The target is a bacterial protein containing a GatB/YqeY domain. Its binding site is a largely helical surface that mixes charged side chains with nonpolar patches.

Target sequence: MARGSQIEADLKAALKRRDDLTVSCLRMARAALAGKAKDLRRPLEEQEEIQVLKGLAKQRKEAAEQFQAGGRPELAQRELSELAIIEGYLPAQMGQAELESVLDQVFAELRPQGPKDMGNVMKAVMARLAGAADGKLVNQLVRQRMQAS

The starting design is a minibinder of 74 residues: MLTLREKLKILFKKSNKVIKKHPKHKASKKFKKKVKKWEKKLNSLDDDVDEDELFLFYRNALRKFYIFKNVLLK

Modelled complex:
């Protein structure tokens, strides 16, 4: 609901300023959200809106990769521009690569020596993440790094 | 000005022509199944289907058509 309402407002604004790329992208997002609500026969919850929008973002990421690999950077650029618009409606999420970078920084600073340092490492990592990552996933990755060192 | 339904039908005709030019290519065999599925979907949609639903359908099909052509021509 909240994201659908913001998308509708932004679509109306994009129409007034004749921003064709944004109009096309937001029409597709509105249609995808409406289609999901129709399938469920009820309004979407916030997490369901997020999942629909994540699916649209994934499509653009995959298309951009394929166009770049096929030597069509102009088509890839269009997909990345649409991706940026869609990502503006998603909560900030830390990918595994970004999470691993944070872990590298913490391990370089604390230089943990073994399992007794696990608590200190987790405390430092979670403080840097400010809730942007799943604690279960973080714990798993920290354990893996402790074993590999 | 062409309707979204007309644009989809034209896209399916173009897709089938490209498939026929490369009939043994692995990508053509996969895309042929996809185009058949899209033709059935378009035929099953009511005349009063929402314009945004058709727009989403058309844009998604067009994206996959360009990806298909890109795979054939690299």
């Amino acid at each position: 609901m909240a994201r659908g309402s913001q998308i509708e407002a932004d679509l109306k604004a994009a129409l007034k300023r004749r921003d064709d790329l944004t109009v096309s992208c937001l029409r597709m997002a509105r249609a995808a959200l409406a289609g999901k609500a129709k399938d469920l026969r009820r309004p979407l919850e916030e997490q369901e809106e997020i999942q629909v929008l994540k699916g649209l973002a994934k499509q653009r990421k995959e298309a951009a990769e394929q166009f770049q690999a096929g030597g069509r950077p102009e088509l890839a650029q269009r997909e990345l521009s649409e991706l940026a618009i869609i990502e503006g409606y998603l909560p900030a999420q830390m990918g595994q690569a970004e999470l691993e970078s944070v872990l590298d920084q913490v391990f370089a600073e604390l230089r943990p020596q073994g399992p007794k340092d696990m608590g200190n490492v987790m405390k430092a990592v979670m403080a840097r993440l400010a809730g942007a990552a799943d604690g279960k996933l973080v714990n798993q990755l920290v354990r893996q790094r402790m074993q590999a060192s | 000005m062409l309707t979204l339904r007309e644009k989809l039908k034209i896209l399916f005709k173009k897709s089938n022509k490209v498939i026929k030019k490369h009939p043994k290519h692995k990508a053509s065999k996969k895309f042929k199944k996809k185009v058949k599925k899209w033709e059935k979907k378009l035929n099953s949609l009511d005349d009063d289907v929402d314009e945004d639903e058709l727009f989403l359908f058309y844009r998604n099909a067009l994206r996959k058509f360009y990806i298909f052509k890109n795979v054939l021509l690299k």

The binder lays its third helix across the site. One end meets the target's R27 and R30 and the adjacent M28, A31 and A32, the middle passes the target's acidic E79 and E82, and the far end reaches its A63, Q66, F67 and G70. Nothing here is measured; all structures and outcomes are predicted. Each trial alters the best design so far, called the parent, and is compared with it.

The first trial substitutes F to H at position 55 and R to E at position 59. The binder's F55 rests against target S24, R27 and M28, while its R59 touches M28 and lies near the target's similarly charged R78. The variant is predicted to bind less tightly than the parent and is dropped. H55 keeps only M28, and E59 sits near the target's E79. Reduced packing and a new repulsion are both plausible causes.

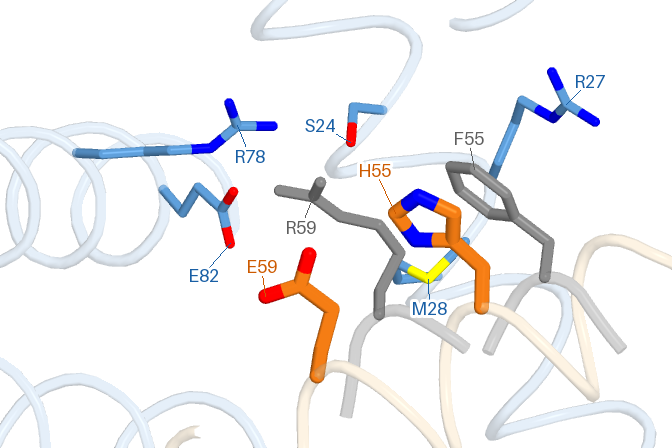
F to H at position 55 and R to E at position 59, with old side chains gray, new ones orange, and target S24, R27, M28, R78 and E82 blue. Only one of the repeated predictions is pictured each time, with dashes for its possible hydrogen bonds; only those that persist from model to model count as bonds in the text.

The second trial combines E to L at position 51, E to M at position 53 and Y to I at position 66. The glutamates only graze the target, the first at R27 and the second at A31 and K38, and the tyrosine leans on target F67. Once these substitutions are introduced, predicted binding becomes far weaker, so the parent stays. No reliable pose emerges to show which is responsible.

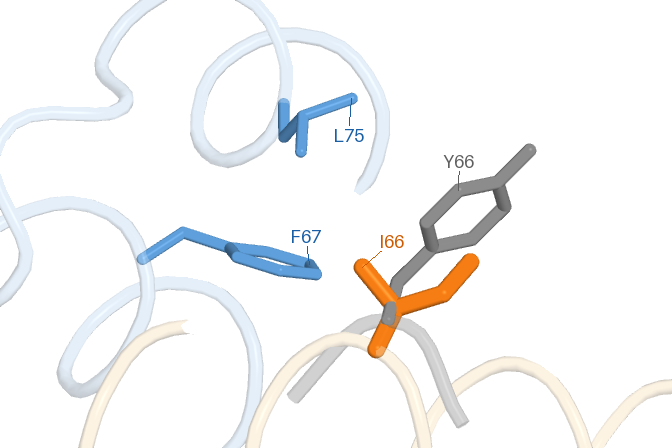
Y to I at position 66, beside target F67 and L75.

The third trial makes one substitution, E to R at position 51, where the glutamate brushes target R27. Following this change, the target is expected to be bound less well, and the glutamate stays. The new arginine finds no lasting partner, and although the binder's R59 gains salt bridges, its I67 and N70 lose packing. A positive charge may be unwelcome so near R27.

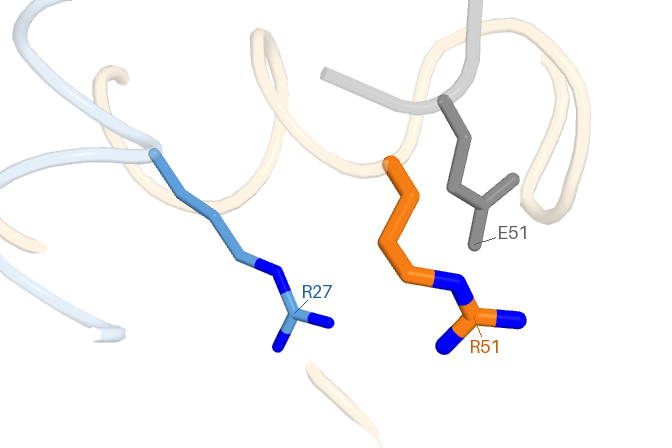
E to R at position 51, beside target R27.

The fourth trial pairs E to F at position 53 with R to Y at position 63. The binder's E53 is peripheral, but its R63 touches target A63 and forms salt bridges with E79 and E82, close to the target's positive R60. Predicted binding moves neither up nor down appreciably, and the parent is kept. F53 skims target A31, while Y63 packs against target E62 and A63 and hydrogen-bonds to E62. These contacts, with a new bridge from binder R59 to E79, may offset the lost ion pairs.

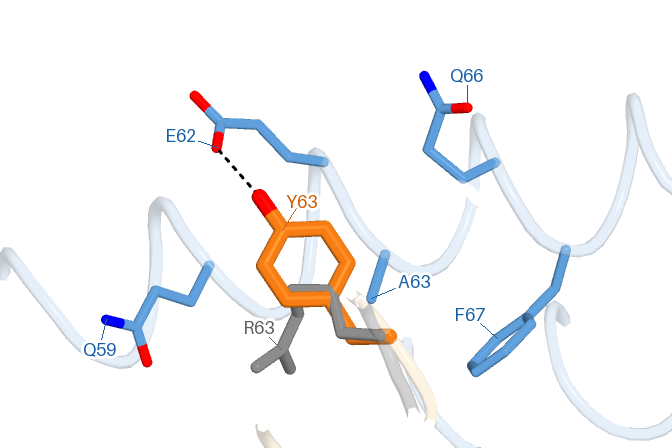
R to Y at position 63, with the old binder overlaid on the new pose, among target Q59, E62, A63, Q66 and F67.

The fifth trial substitutes N to F at position 70. The asparagine hydrogen-bonds to the backbone of target Q66 and lies against target G70. By prediction, the substitution probably impairs binding, and it is set aside. The variant cannot be placed with confidence, but a phenyl ring cannot supply that hydrogen bond and may be too bulky here.

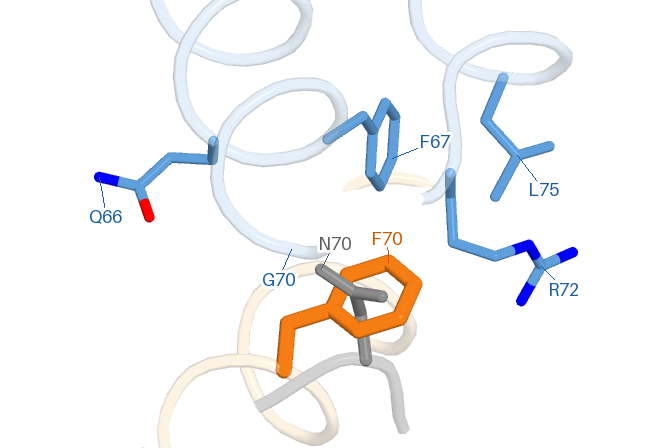
N to F at position 70, near target Q66, F67, G70, R72 and L75.

The sixth trial brings together D to Y at position 52, F to Q at position 55 and R to N at position 63. The aspartate pairs with target R27 and R30, the phenylalanine covers S24, R27 and M28, and the arginine pairs with E79 and E82. The computed verdict is detrimental, and the parent stands. There is no dependable pose, and the loss could stem from either set of salt bridges or from the missing ring.

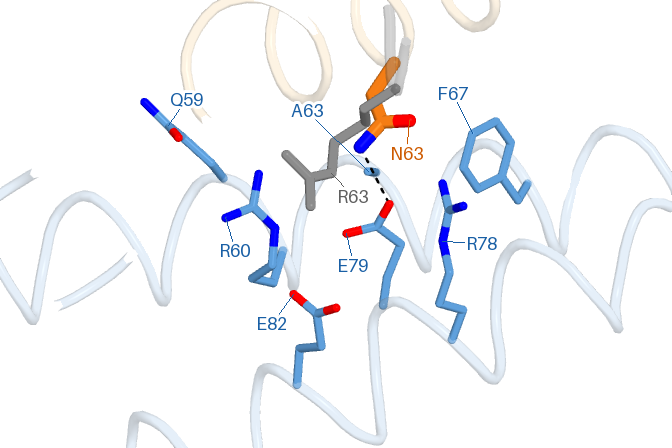
R to N at position 63, with target residues including R60, A63, E79 and E82.

The seventh trial substitutes F to Y at position 55, adding a hydroxyl to the ring that covers target S24, R27 and M28. The variant is predicted to bind about as tightly as the parent and is not adopted. Y55 retains S24 and M28 and hydrogen-bonds to target R78. Elsewhere the binder's R59 gains salt bridges while its L56 and I67 lose some packing, so gains and losses may cancel.

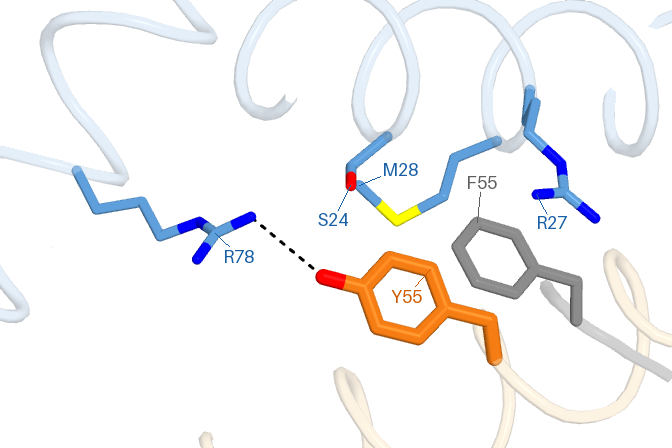
F to Y at position 55, among target S24, R27, M28 and R78.

The eighth trial combines E to D at position 51, E to F at position 53 and R to M at position 59. Both glutamates sit at the fringe of the interface, and the arginine touches target M28 near R78. With these substitutions in place, the design becomes a tighter binder in the prediction and takes over as parent. D51 forms a salt bridge with target R27, F53 has no steady contact, and M59 keeps the packing against M28 without bringing a positive charge near R78. The new ion pair and the relieved repulsion are both likely contributors, though neither is isolated.

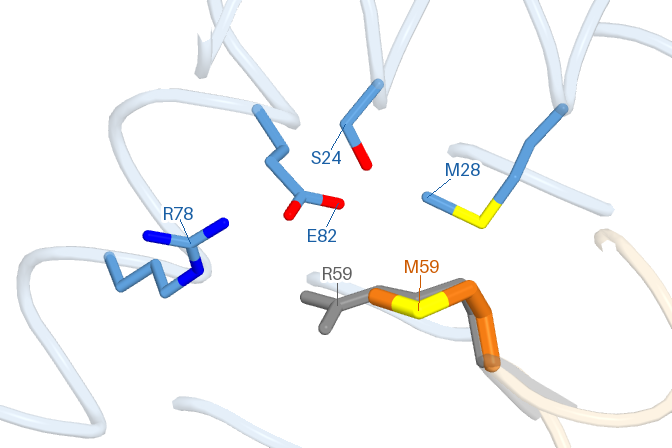
R to M at position 59, near target S24, M28, R78 and E82.

The ninth trial substitutes D to L at position 52 and L to M at position 56. The aspartate bridges target R27 and R30, and the original leucine nestles among target M28, A31 and A32. After these changes, the target is expected to be bound far less well, so neither is kept. The pose shifts: L52 merely leans on R27, M56 reaches only M28, and the binder's D51 loses its salt bridge. New packing around target F67 apparently cannot make up for loosening this end of the helix.

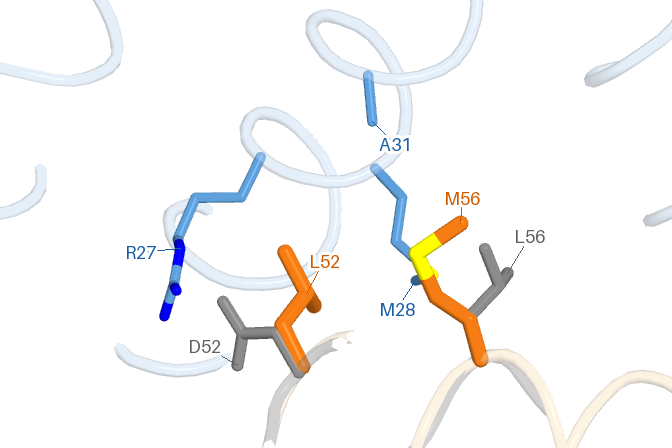
D to L at position 52 and L to M at position 56, with the old binder overlaid on the new pose, beside target R27, M28 and A31.

The tenth trial pairs R to A at position 63 with Y to R at position 66. The original arginine bridges target E79 and E82, and the tyrosine contacts target F67. The direction of predicted binding is steeply downward, and the parent remains. No trustworthy pose results. Alanine probably cannot replace the contacts of a long side chain, and a charge may suit the surface of F67 poorly.

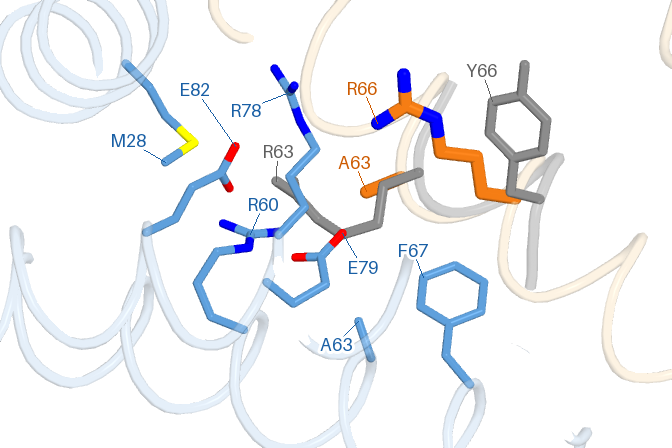
R to A at position 63 and Y to R at position 66, with target residues including R60, A63, F67, E79 and E82.

The eleventh trial makes the substitutions D to E at position 51, I to E at position 67 and N to H at position 70. The aspartate pairs with target R27, the isoleucine covers target A63 and F67, and the asparagine meets the target's Q66 backbone, F67 and G70. As modelled, the set probably impairs binding severely, and it is discarded. The pose is uncertain, though placing a carboxylate against a nonpolar patch is a reasonable suspect.

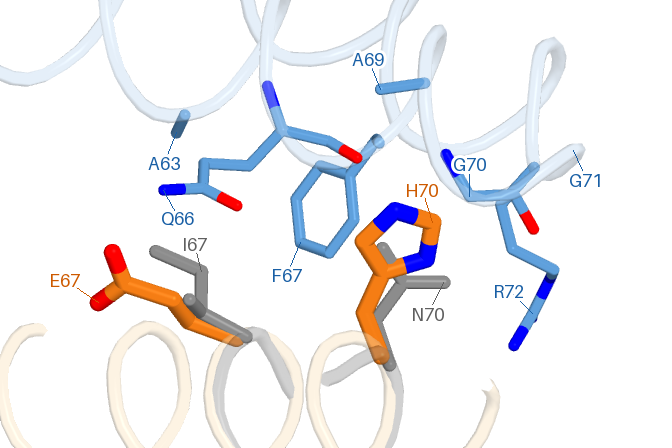
N to H at position 70 and I to E at position 67, overlaid on the parent's pose, near target A63, Q66, F67 and G70.

The twelfth trial substitutes F to Q at position 55 and L to K at position 56. Between them, the original residues enclose target M28 and touch S24, R27, A31 and A32. The prediction judges the pair strongly detrimental, leaving the parent in place. The variant has no well-defined pose, plausibly because polar side chains make a poor cover for methionine and alanine.

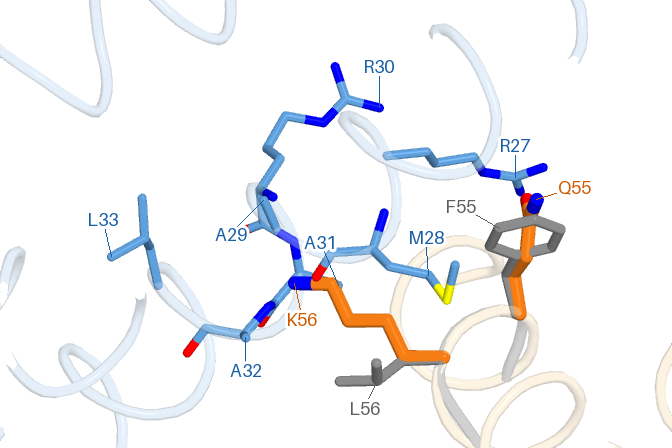
L to K at position 56 and F to Q at position 55, overlaid on the parent's pose, near target R27, M28, A31 and A32.

The thirteenth trial substitutes D to H at position 52, the partner of target R27 and R30. This variant is predicted to bind far less tightly than the parent and is dropped. No reliable pose is found, but as a lone substitution it shows that the position matters. Histidine is larger and mostly neutral, so the likely cost is the negative charge that engages both arginines.

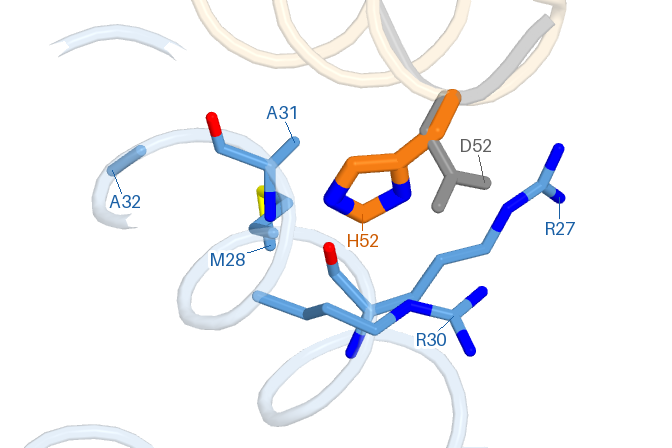
D to H at position 52, overlaid on the parent's pose, near target R27, M28, R30 and A31.

The fourteenth trial substitutes Y to L at position 66, where the tyrosine lies against target F67. Once leucine is introduced, the design is computed to be a tighter binder, and it becomes the parent. L66 touches the same F67, so the contacts alone do not explain the gain. Leucine may fit the ring more comfortably. The earlier isoleucine came with other substitutions, so it is unclear whether any aliphatic residue would serve.

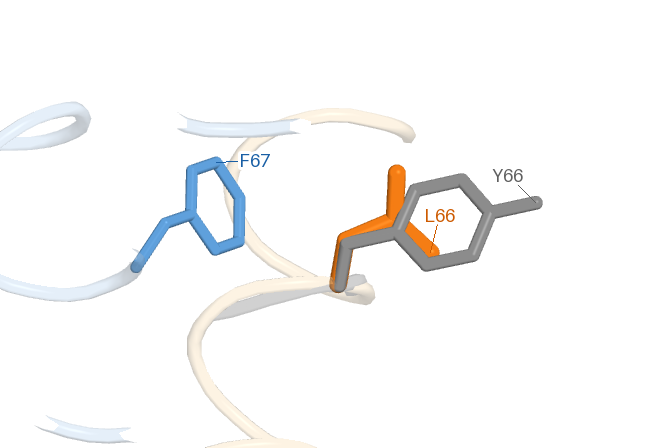
Y to L at position 66, beside target F67.

The fifteenth trial pairs K to I at position 69 with N to V at position 70. The lysine has no persistent target contact, while the asparagine bonds to the backbone of target Q66 and touches G70. Following these substitutions, the target is expected to be bound far better, and both pass into the parent. I69 also lacks a steady contact, whereas V70 trades the hydrogen bond for packing against target F67, G70 and R72. A compact nonpolar group seems to fit where phenylalanine does not, although an indirect contribution from I69 cannot be excluded.

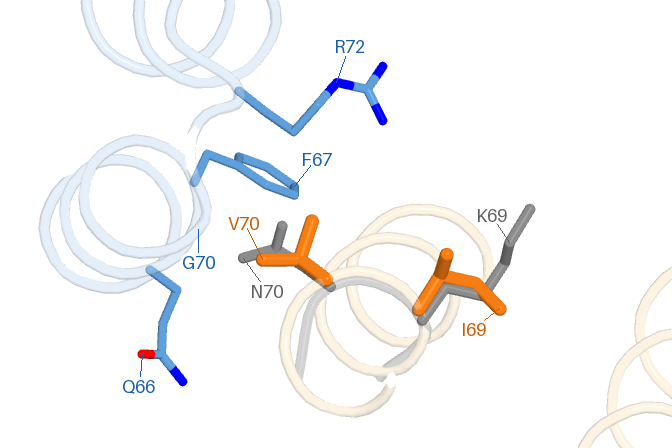
N to V at position 70 and K to I at position 69, with target Q66, F67, G70 and R72.

The sixteenth trial substitutes V to K at position 71, where the valine just reaches target Q66. Predicted binding shows no clear movement in either direction, and the valine stays. K71 makes the same glancing contact, which suggests that this position lies on the rim of the interface.

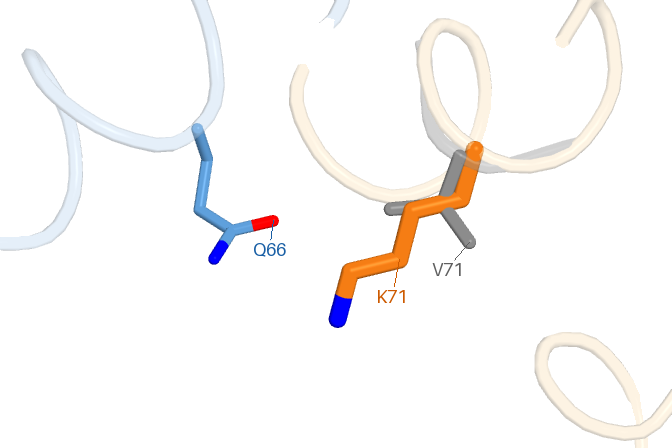
V to K at position 71, beside target Q66.

The seventeenth trial substitutes L to Y at position 4, in the binder's first helix, where the leucine has no regular contact with the target. The substitution probably makes little difference to modelled binding and is not carried forward. Y4 grazes target R27, apparently too lightly to matter.

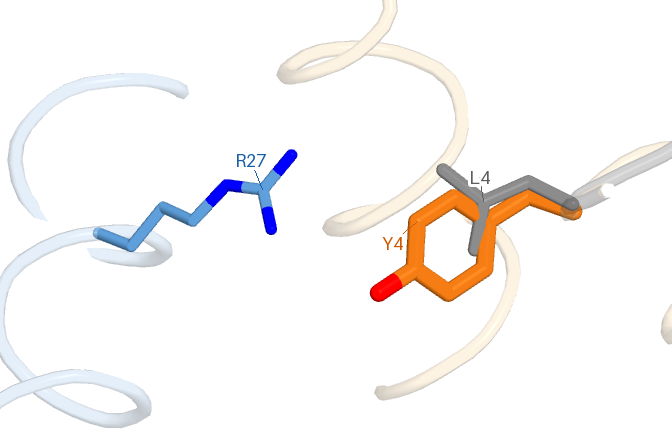
L to Y at position 4, beside target R27.

The eighteenth trial combines F to S at position 55 with I to F at position 67. The original phenylalanine covers target S24, R27 and M28, and the isoleucine sits against target A63, Q66 and F67. The computed verdict is strongly detrimental, and the parent is retained. The binder cannot be confidently positioned. Serine may leave a gap at one patch, the new ring may crowd the other, or both.

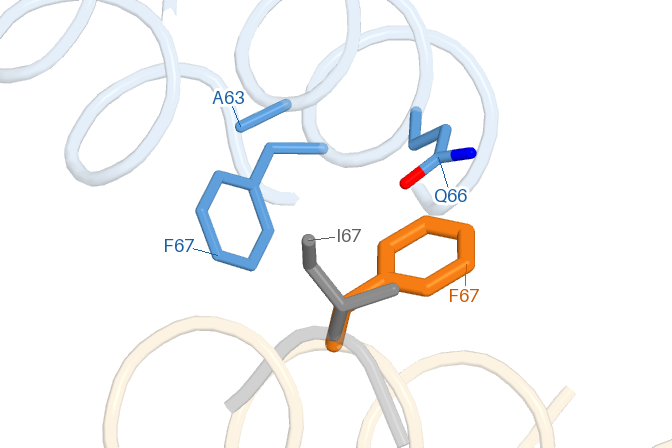
I to F at position 67, among target A63, Q66 and F67.

The nineteenth trial joins L to Y at position 4, V to K at position 71 and K to Q at position 74. The leucine has no steady partner, the valine skims target Q66, and the terminal lysine skims target A69. The variant is predicted to bind about as tightly as the parent, which is kept. Y4 and K71 again make only glancing contacts, while Q74 hydrogen-bonds to the backbone of A69 and touches target G70. A bond at an exposed chain end may gain little over bonding to water.

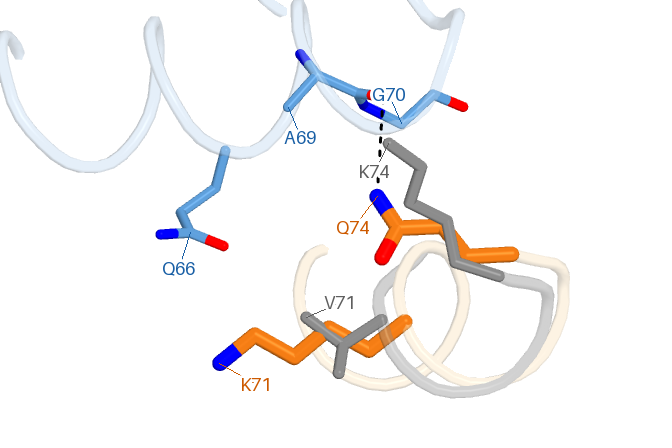
K to Q at position 74 and V to K at position 71, near target Q66, A69 and G70.

The best design overall comes from the fifteenth trial. It carries E to D at position 51, E to F at 53, R to M at 59, Y to L at 66, K to I at 69 and N to V at 70. It is predicted to bind far better than the starting design, with a confidently modelled interface.

Final sequence: MLTLREKLKILFKKSNKVIKKHPKHKASKKFKKKVKKWEKKLNSLDDDVDDDFLFLFYMNALRKFLIFIVVLLK

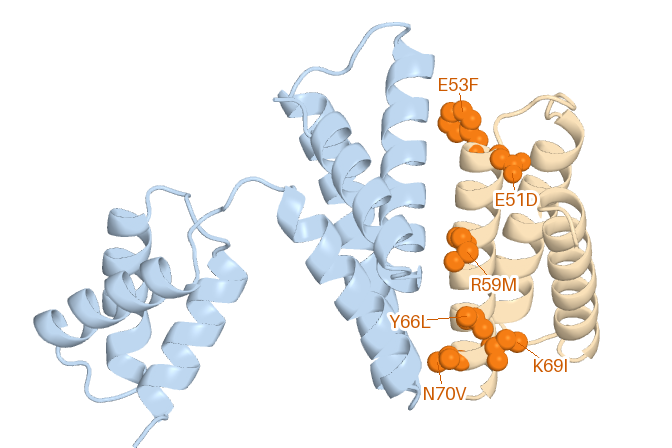
The whole final complex, with the target pale blue, the binder pale orange and side chains that differ from the start as orange spheres.

Against this target, the predictions favor a helix that joins charge pairing with cover for two nonpolar patches. At one end, they call for aspartate at binder position 52, facing target R27 and R30. Aspartate at 51 may help, though its salt bridge is not among the final design's main contacts. Around target M28, they favor phenylalanine or tyrosine at binder position 55, leucine at 56 and probably an uncharged residue such as methionine at 59. Arginine at binder position 63 complements target E79 and E82, although tyrosine appears able to find other partners. Around target F67, the preferred binder side chains are aliphatic and of moderate size: L66, I67 and V70. The substitutions tried at positions 4, 71 and 74 matter little.

The clearest things to avoid, each predicted from a single substitution, are giving up the aspartate at 52, placing arginine at 51 and putting a bulky ring at 70. The combined trials also argue, with less certainty about the individual cause, against shortening the side chain at 63 and against charged or small polar residues on either nonpolar patch.